How does a binder grip a surface with so few large side chains to hold? Our target was a cupin type-2 domain-containing protein from the Terrabacteria group, and the site consisted mostly of loops rich in glycine, alanine and threonine, beside a tryptophan, a leucine and charges of both signs.

Here is the target: MPIEVRRFGVGFRRPEGPPGTHGLTGQVIHSDGRGVVSELAFSRGGAIAPHDNPNTTWFCVIEGGGWVLVGDERRRVAAGEAVLWPAGVTHAAWTDHGEMRAIVVEFAGADDAGPPAILEGAGRRLGPGASARPVRGEGRLAERPVDPDRLDRTSGEPL

And here is the helical minibinder we started from: MEGMTLRELAEMLEGMSEEELRELAGSPEFEEVKQAVPEAFMRKIAAGTFTEEDERNLRRLAKRLNRLAALAKEARRR

A model of the two together, with the target as the first chain:
């Protein structure tokens, strides 16, 4: 099976968000029935407006920084930090004077199990005789790059 | 609710009793609240006038929105 490669970043992002949104561009890197992996880029004053989402989502800052709201708490975040957006909990993200880029990993539905195995850069240790298994379902990963004109944008975070 | 500020929305929701919040959570008006909050937020962000006061009001709103969502979920089990 050939190696599947998808490009992202500058040149691949498009303006995203509801009408009146500014300072936010995004791109879906992969989408299937299990989830969505995307990139969001915030210019100065960019924002994801407050909303909730039925899908558990990780907002992983890879460049710059900004603010997040989760529930009734806010926090500044920067490259190297990842923020859990729990399913059904109001959240938002925005920049003030800076810029921010994030990889967004959205899982279908609410994940009650949580991420059990990776702590602050540590890998999961498998027990004797164990092998890695999918946490949910036995679905297949996409074998080909997703056609940007046919991306599924009906669920998850605004992109 | 169209055109309401973050402060006005926060004051409105915080002025409601638990019974009033429960009634709102089970009504079509809850969708209007869910639209009004992001609209008020985006107006401040887009204008470049989002302040610490606006951030505090947003947090007040998020607390009430989370409560409304919980009440709405509870109502659907009936």
């Amino acid at each position: 099976m050939p190696i599947e490669v998808r490009r992202f970043g500058v040149g691949f992002r498009r303006p995203e968000g509801p009408p009146g949104t500014h300072g936010l561009t995004g791109q879906v890197i992969h989408s299937d029935g299990r989830g969505v992996v995307s990139e969001l880029a915030f210019s100065r004053g960019g924002a994801i407006a407050p909303h909730d989402n039925p899908n558990t989502t990780w907002f992983c800052v890879i460049e710059g920084g900004g603010w997040v709201l989760v529930g009734d708490e806010r926090r500044r975040v920067a490259a190297g930090e990842a923020v859990l957006w729990p399913a059904g909990v109001t959240h938002a993200a925005w920049t003030d004077h800076g810029e921010m880029r994030a990889i967004v990993v959205e899982f279908a539905g609410a994940d009650d199990a949580g991420p059990p195995a990776i702590l602050e850069g540590a890998g999961r240790r498998l027990g004797p005789g164990a092998s890695a298994r999918p946490v949910r379902g036995e679905g297949r990963l996409a074998e080909r790059p997703v056609d940007p004109d046919r991306l599924d944008r009906t669920s998850g975070e605004p992109l | 609710m169209e055109g309401m500020t973050l402060r006005e929305l926060a004051e409105m929701l915080e002025g409601m009793s638990e019974e009033e919040l429960r009634e709102l959570a089970g009504s079509p008006e809850f969708e209007e609240v869910k639209q009004a909050v992001p609209e008020a937020f985006m107006r401040k962000i887009a204008a470049g006038t989002f302040t610490e006061e606006d951030e505090r009001n947003l947090r007040r709103l998020a607390k009430r929105l989370n409560r409304l969502a919980a009440l709405a979920k509870e109502a659907r089990r009936r």

Every structure and outcome you will meet was predicted by computation, and none was measured.

At the start, the binder's third helix laid F41, M42 and I45 across the target's A47 and its neighbors, while the fourth helix reached the target's L69, R74 and T90. Each variant was made from the best design so far, which I'll call the reference, and compared with it. Changes were always in the binder.

## Variant 1

F to K at position 41, M to L at 42 and F to L at 50 together ranked far worse. The original residues had covered the target's T21, A47, A49, P50 and W94, and the variant could not be placed reliably. A lysine on that largely nonpolar patch was a plausible culprit, though it was not tested alone.

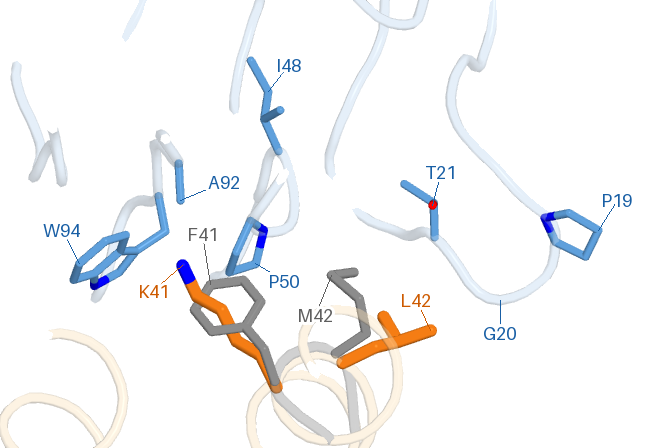
M to L at 42 and F to K at 41 overlaid on the reference pose, with old side chains gray, new ones orange and target residues, including T21, P50 and W94, blue. Dashes in these pictures mark polar contacts in a single prediction; the description keeps to bonds found in a majority of the models.

## Variant 2

L to Y at position 58 brought a large predicted loss. The leucine had nestled against the target's P50, L69 and W94. With tyrosine no convincing complex emerged, perhaps because its ring and hydroxyl did not fit there.

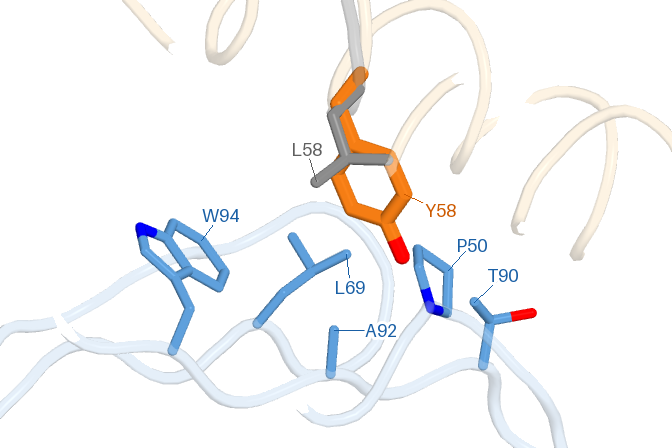
L to Y at 58, overlaid on the reference pose near target P50, L69 and W94.

## Variant 3

F to Y at position 41 ranked far worse. Phenylalanine had rested on the target's A47, A49, P50 and W94, and one added hydroxyl left the docking uncertain. Burying a polar group without a partner is costly, which may have been the reason.

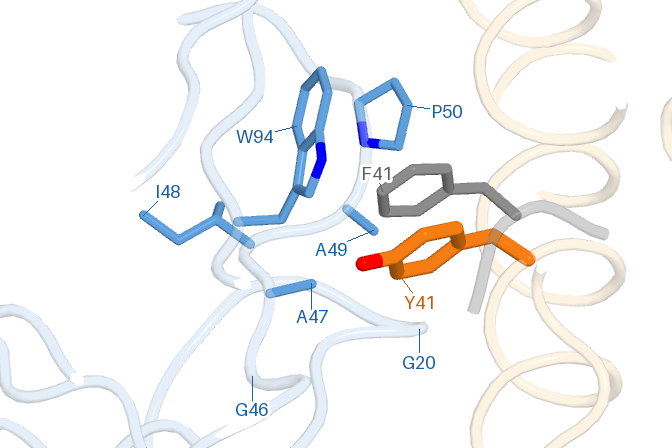
F to Y at 41, with target A47, A49, P50 and W94.

## Variant 4

With L to D at position 58, the predicted loss was large. No dependable arrangement replaced leucine's contacts with the target's P50, L69 and W94. Taken with the tyrosine, this suggested a spot suited to a medium-sized hydrocarbon.

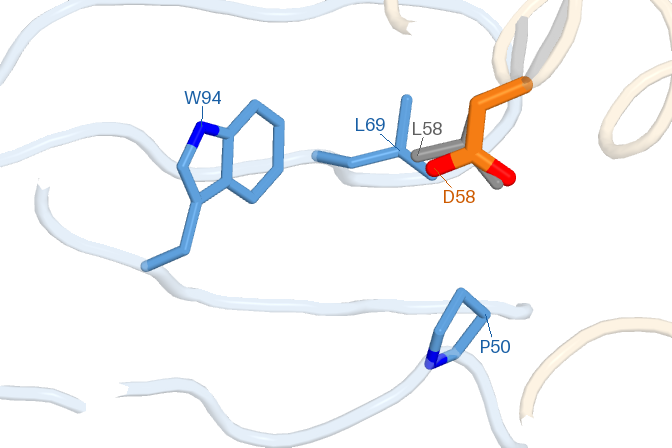
L to D at 58, overlaid on the reference pose near target P50, L69 and W94.

## Variant 5

A to F at position 62 left the ranking about level. Alanine had only grazed the target, whereas the ring lay against its P50, L69, G71, T90, H91 and A92. Notice that the extra contact brought no clear benefit, so the starting design remained the reference.

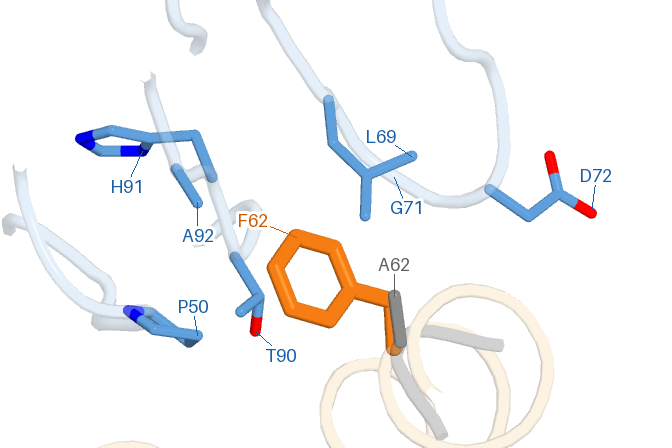
A to F at 62, with target P50, L69, T90 and H91.

## Variant 6

Next came P to I at position 38, A to L at 62 and L to I at 65, which ranked worse. All three original residues had skimmed the target, near its P50 or T90. Such light contacts did not explain why the variant lacked a reliable placement.

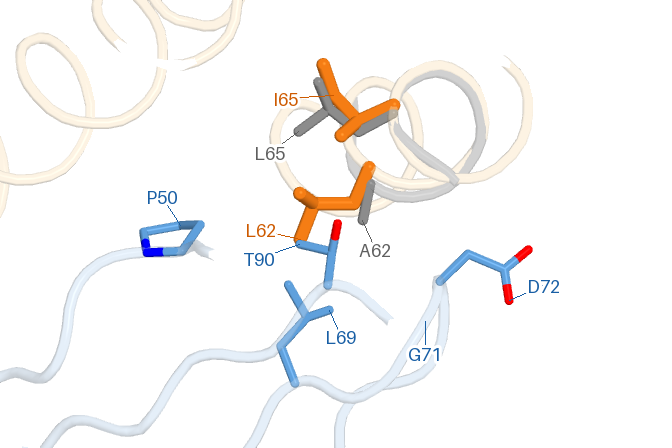
A to L at 62 and L to I at 65, overlaid on the reference pose near target L69 and T90.

## Variant 7

F to H at position 41, L to V at 65 and N to F at 66 gave a large predicted loss, with no trustworthy complex. The ring at 41 became more polar, and the side chain that had hydrogen-bonded to the target's T90 was gone. Either could have mattered.

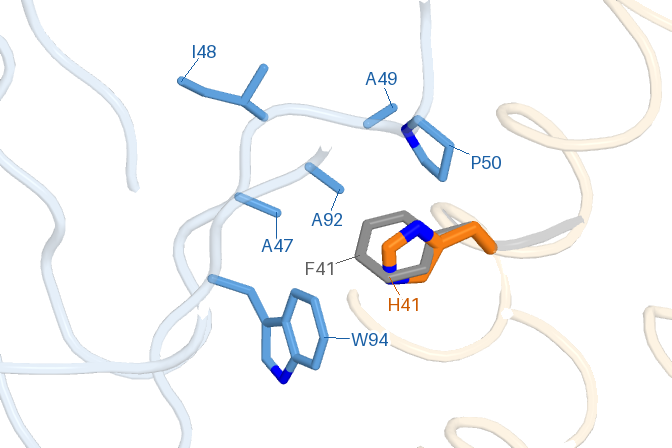
F to H at 41, overlaid on the reference pose near target A47, P50 and W94.

## Variant 8

A to E at position 46, A to I at 62 and K to R at 63 ranked better, and this became the reference. Three glancing contacts filled out: E46 met the target's H22, I62 lay against its L69, G71, D72 and T90, and R63 formed a salt bridge with its D72. Arginine's broad charged tip pairs well with a carboxylate, but no change could be credited alone. Meanwhile, the binder's I45 lost touch with target W94, and its N66 lost a hydrogen bond to the backbone of target T90.

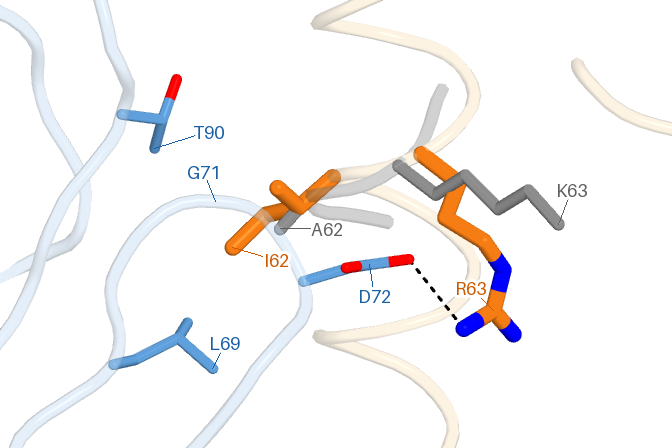
A to I at 62 and K to R at 63, with target L69, G71, D72 and T90.

## Variant 9

Against that new reference, E to G at position 55, L to M at 58 and I to V at 62 ranked far worse. The binder's placement became uncertain. Glycine removed the salt bridge to the target's R74 and may have loosened the helix, while the other changes altered side chains that had touched the target's L69.

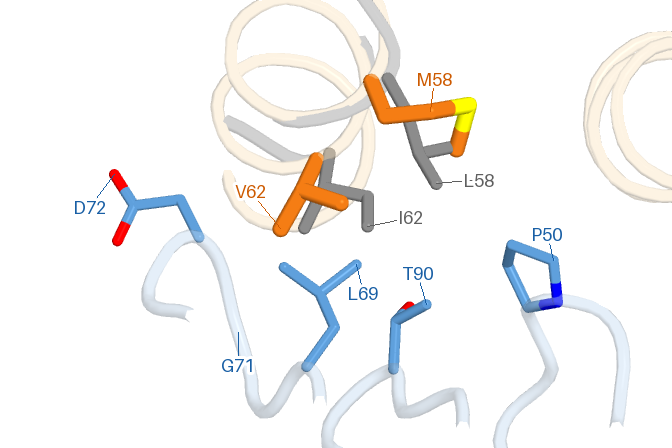
I to V at 62 and L to M at 58, overlaid on the reference pose near target P50, L69 and T90.

## Variant 10

On its own, E to K at position 55 produced a large predicted loss. Glutamate had touched the target's W94 and paired with its R74. Lysine yielded no credible docking, probably because it set one positive charge against another.

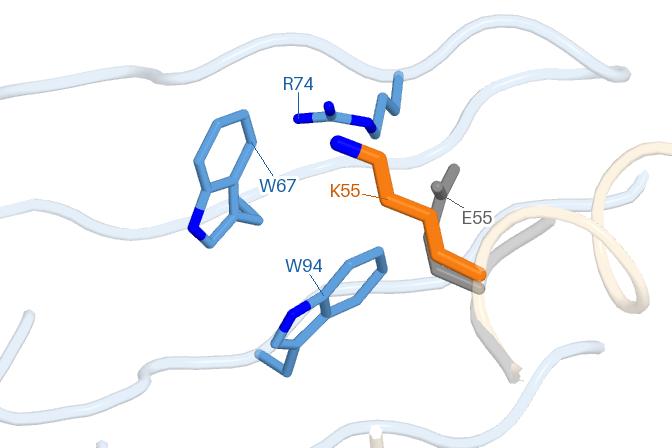
E to K at 55, overlaid on the reference pose near target R74 and W94.

## Variant 11

The combination of R to E at position 22, E to A at 46 and R to F at 63 ranked far worse, and its binding geometry was unresolved. Binder position 22 had made no lasting contact, so suspicion fell on removing the side chains that had engaged the target's H22 and D72.

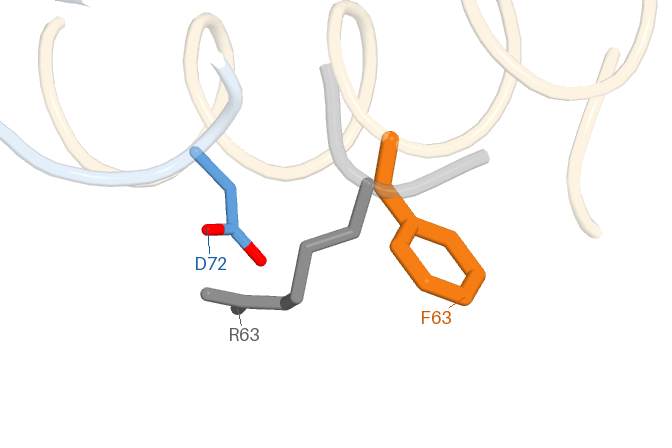
R to F at 63, with target D72.

## Variant 12

I to F at position 45 delivered a large predicted gain and was carried forward. Isoleucine had touched the target's H22 and A47; phenylalanine kept A47 and reached the target's G45 and W94. Here a single change earned the credit. A flat ring presumably suited the exposed backbone at a glycine while extending far enough to meet the tryptophan.

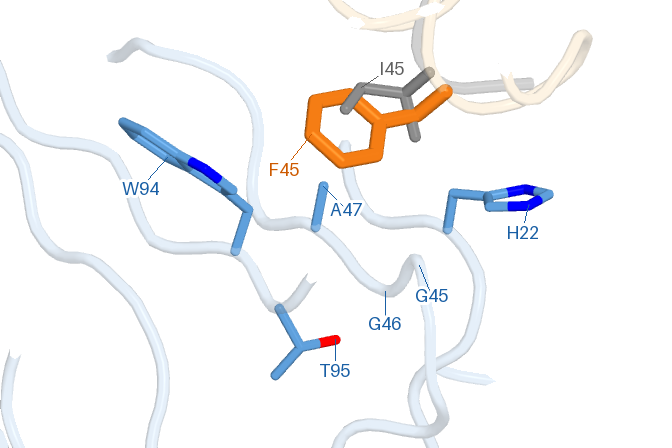
I to F at 45, with target H22, G45, A47 and W94.

## Variant 13

G to V at position 26, N to D at 66 and K to R at 73 made little difference to the ranking and were not kept. Positions 26 and 73 had no consistent contact before or after. Aspartate at 66 only brushed the target's G71 and T90, much as asparagine had brushed T90.

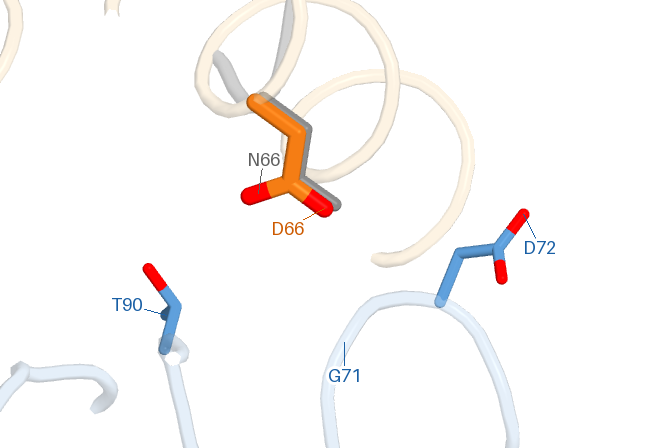
N to D at 66, with target G71, D72 and T90.

## Variant 14

A to N at position 69 ranked far worse. Alanine had made no regular contact, while asparagine hydrogen-bonded to the target's D52 and the backbone of its G88, and binder K34 gained a salt bridge to that same aspartate. But the binder's F50 and E55 both came away from target W94. The new polar contacts may have come at the price of more valuable packing.

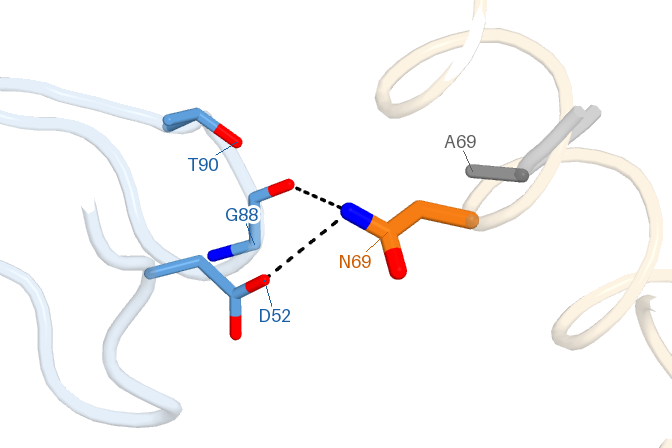
A to N at 69, with target D52, G88 and T90.

## Variant 15

For E to D at position 55, the result was a large predicted loss. Aspartate kept the salt bridge to the target's R74 but, being one carbon shorter, no longer touched its W94. Apparently reach mattered here as well as charge.

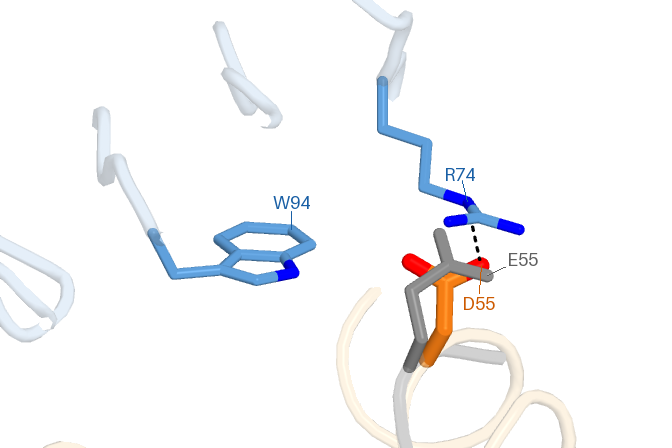
E to D at 55, with target R74 and W94.

## Variant 16

E to R at position 23, I to A at 62 and N to D at 66 ranked better, and all three entered the reference. Position 23 remained without stable contact. At 62, alanine gave up the target's G71 and D72 but kept its T90. Where asparagine had merely skimmed, D66 now lay against the target's V89 and hydrogen-bonded to both the side chain and backbone of T90.

You saw the same aspartate bring no evident gain in variant 13. Removing the branched isoleucine one helical turn away may have let it settle, though the accompanying changes left that unproven.

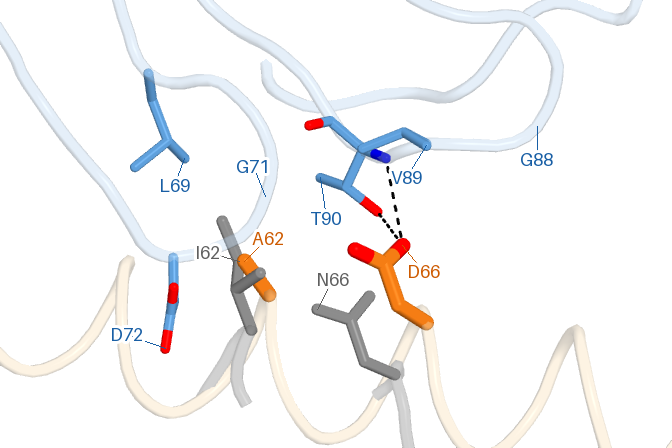
I to A at 62 and N to D at 66, with target G71, D72, V89 and T90.

## Variant 17

M to R at position 42 led to a large predicted loss. Methionine had spread over the target's T21, H22 and A49, whereas arginine touched only its G20. The charged tip likely could not take over that snug, nonpolar role.

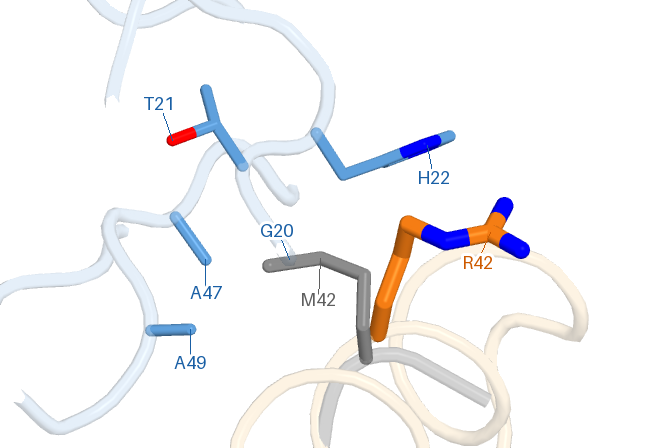
M to R at 42, with target G20, T21, H22 and A49.

## Variant 18

F to T at position 41, E to L at 46 and E to P at 55 ranked far worse, with no reliable complex. The ring on the target's A47, A49 and P50 was gone, as was the partner for its R74, and proline may also have distorted the helix.

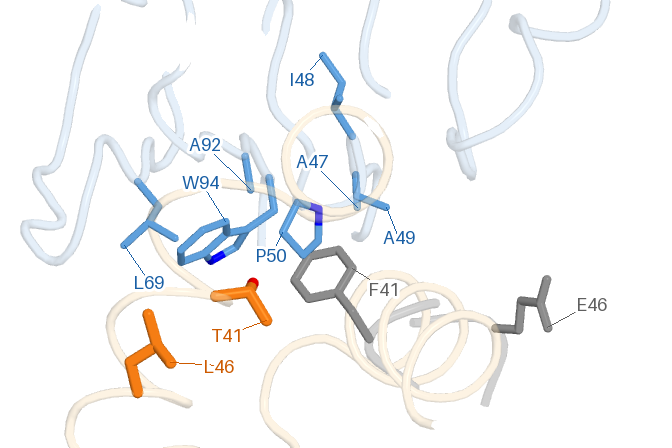
F to T at 41 and E to L at 46, overlaid on the reference pose near target A47, A49 and P50.

## Variant 19

F to A at position 41, E to R at 46 and E to G at 55 gave another large predicted loss. The docking was again uncertain, plausibly because the same ring and salt bridge were removed, although reversing the charge beside the target's H22 could have contributed.

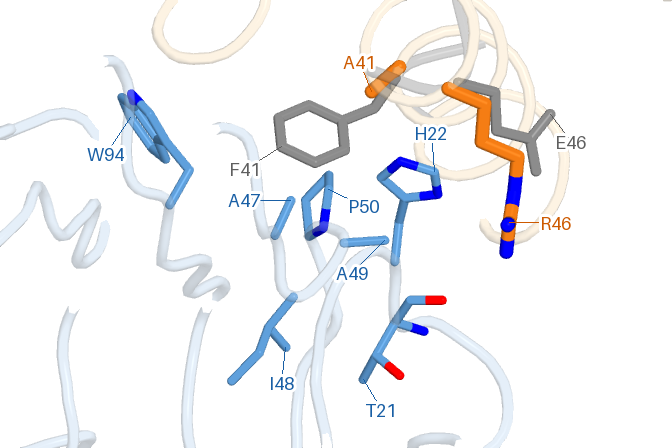
E to R at 46 and F to A at 41, overlaid on the reference pose near target H22, A47 and P50.

## What the predictions favored

The best design was variant 16, which ranked far better than the start: MEGMTLRELAEMLEGMSEEELRRLAGSPEFEEVKQAVPEAFMRKFEAGTFTEEDERNLRRLARRLDRLAALAKEARRR

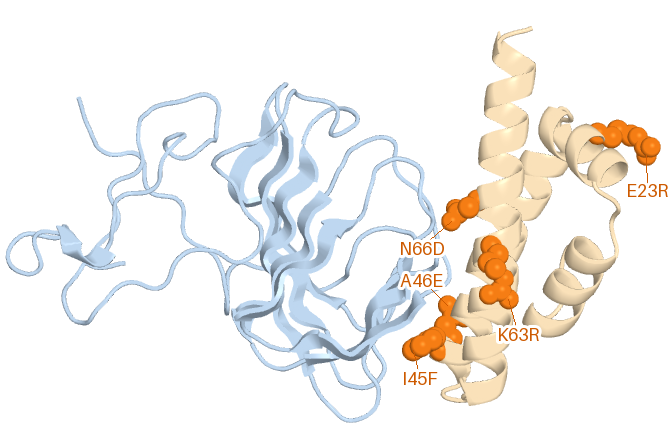
The final complex, with the target pale blue, the binder pale orange and side chains that differ from the start as orange spheres.

So what did this target want? The predictions favored a nonpolar core on the binder: phenylalanines at 41 and 45 around the target's A47, methionine at 42 by its T21 and H22, and leucine at 58 against its P50 and L69. Contact with target W94, shared by binder positions 45, 50, 55 and 58, appeared especially worth protecting.

Around that core, they favored glutamate at 55 for the target's R74. Glutamate at 46 by target H22, arginine at 63 by target D72, and alanine at 62 with aspartate at 66 by target T90 were also favored, though only as parts of combined changes.

They argued against polar or charged replacements at 41, 42 and 58, against shortening the acid at 55 or reversing its charge, and against adding hydrogen bonds at the edge while giving up packing on the target's tryptophan.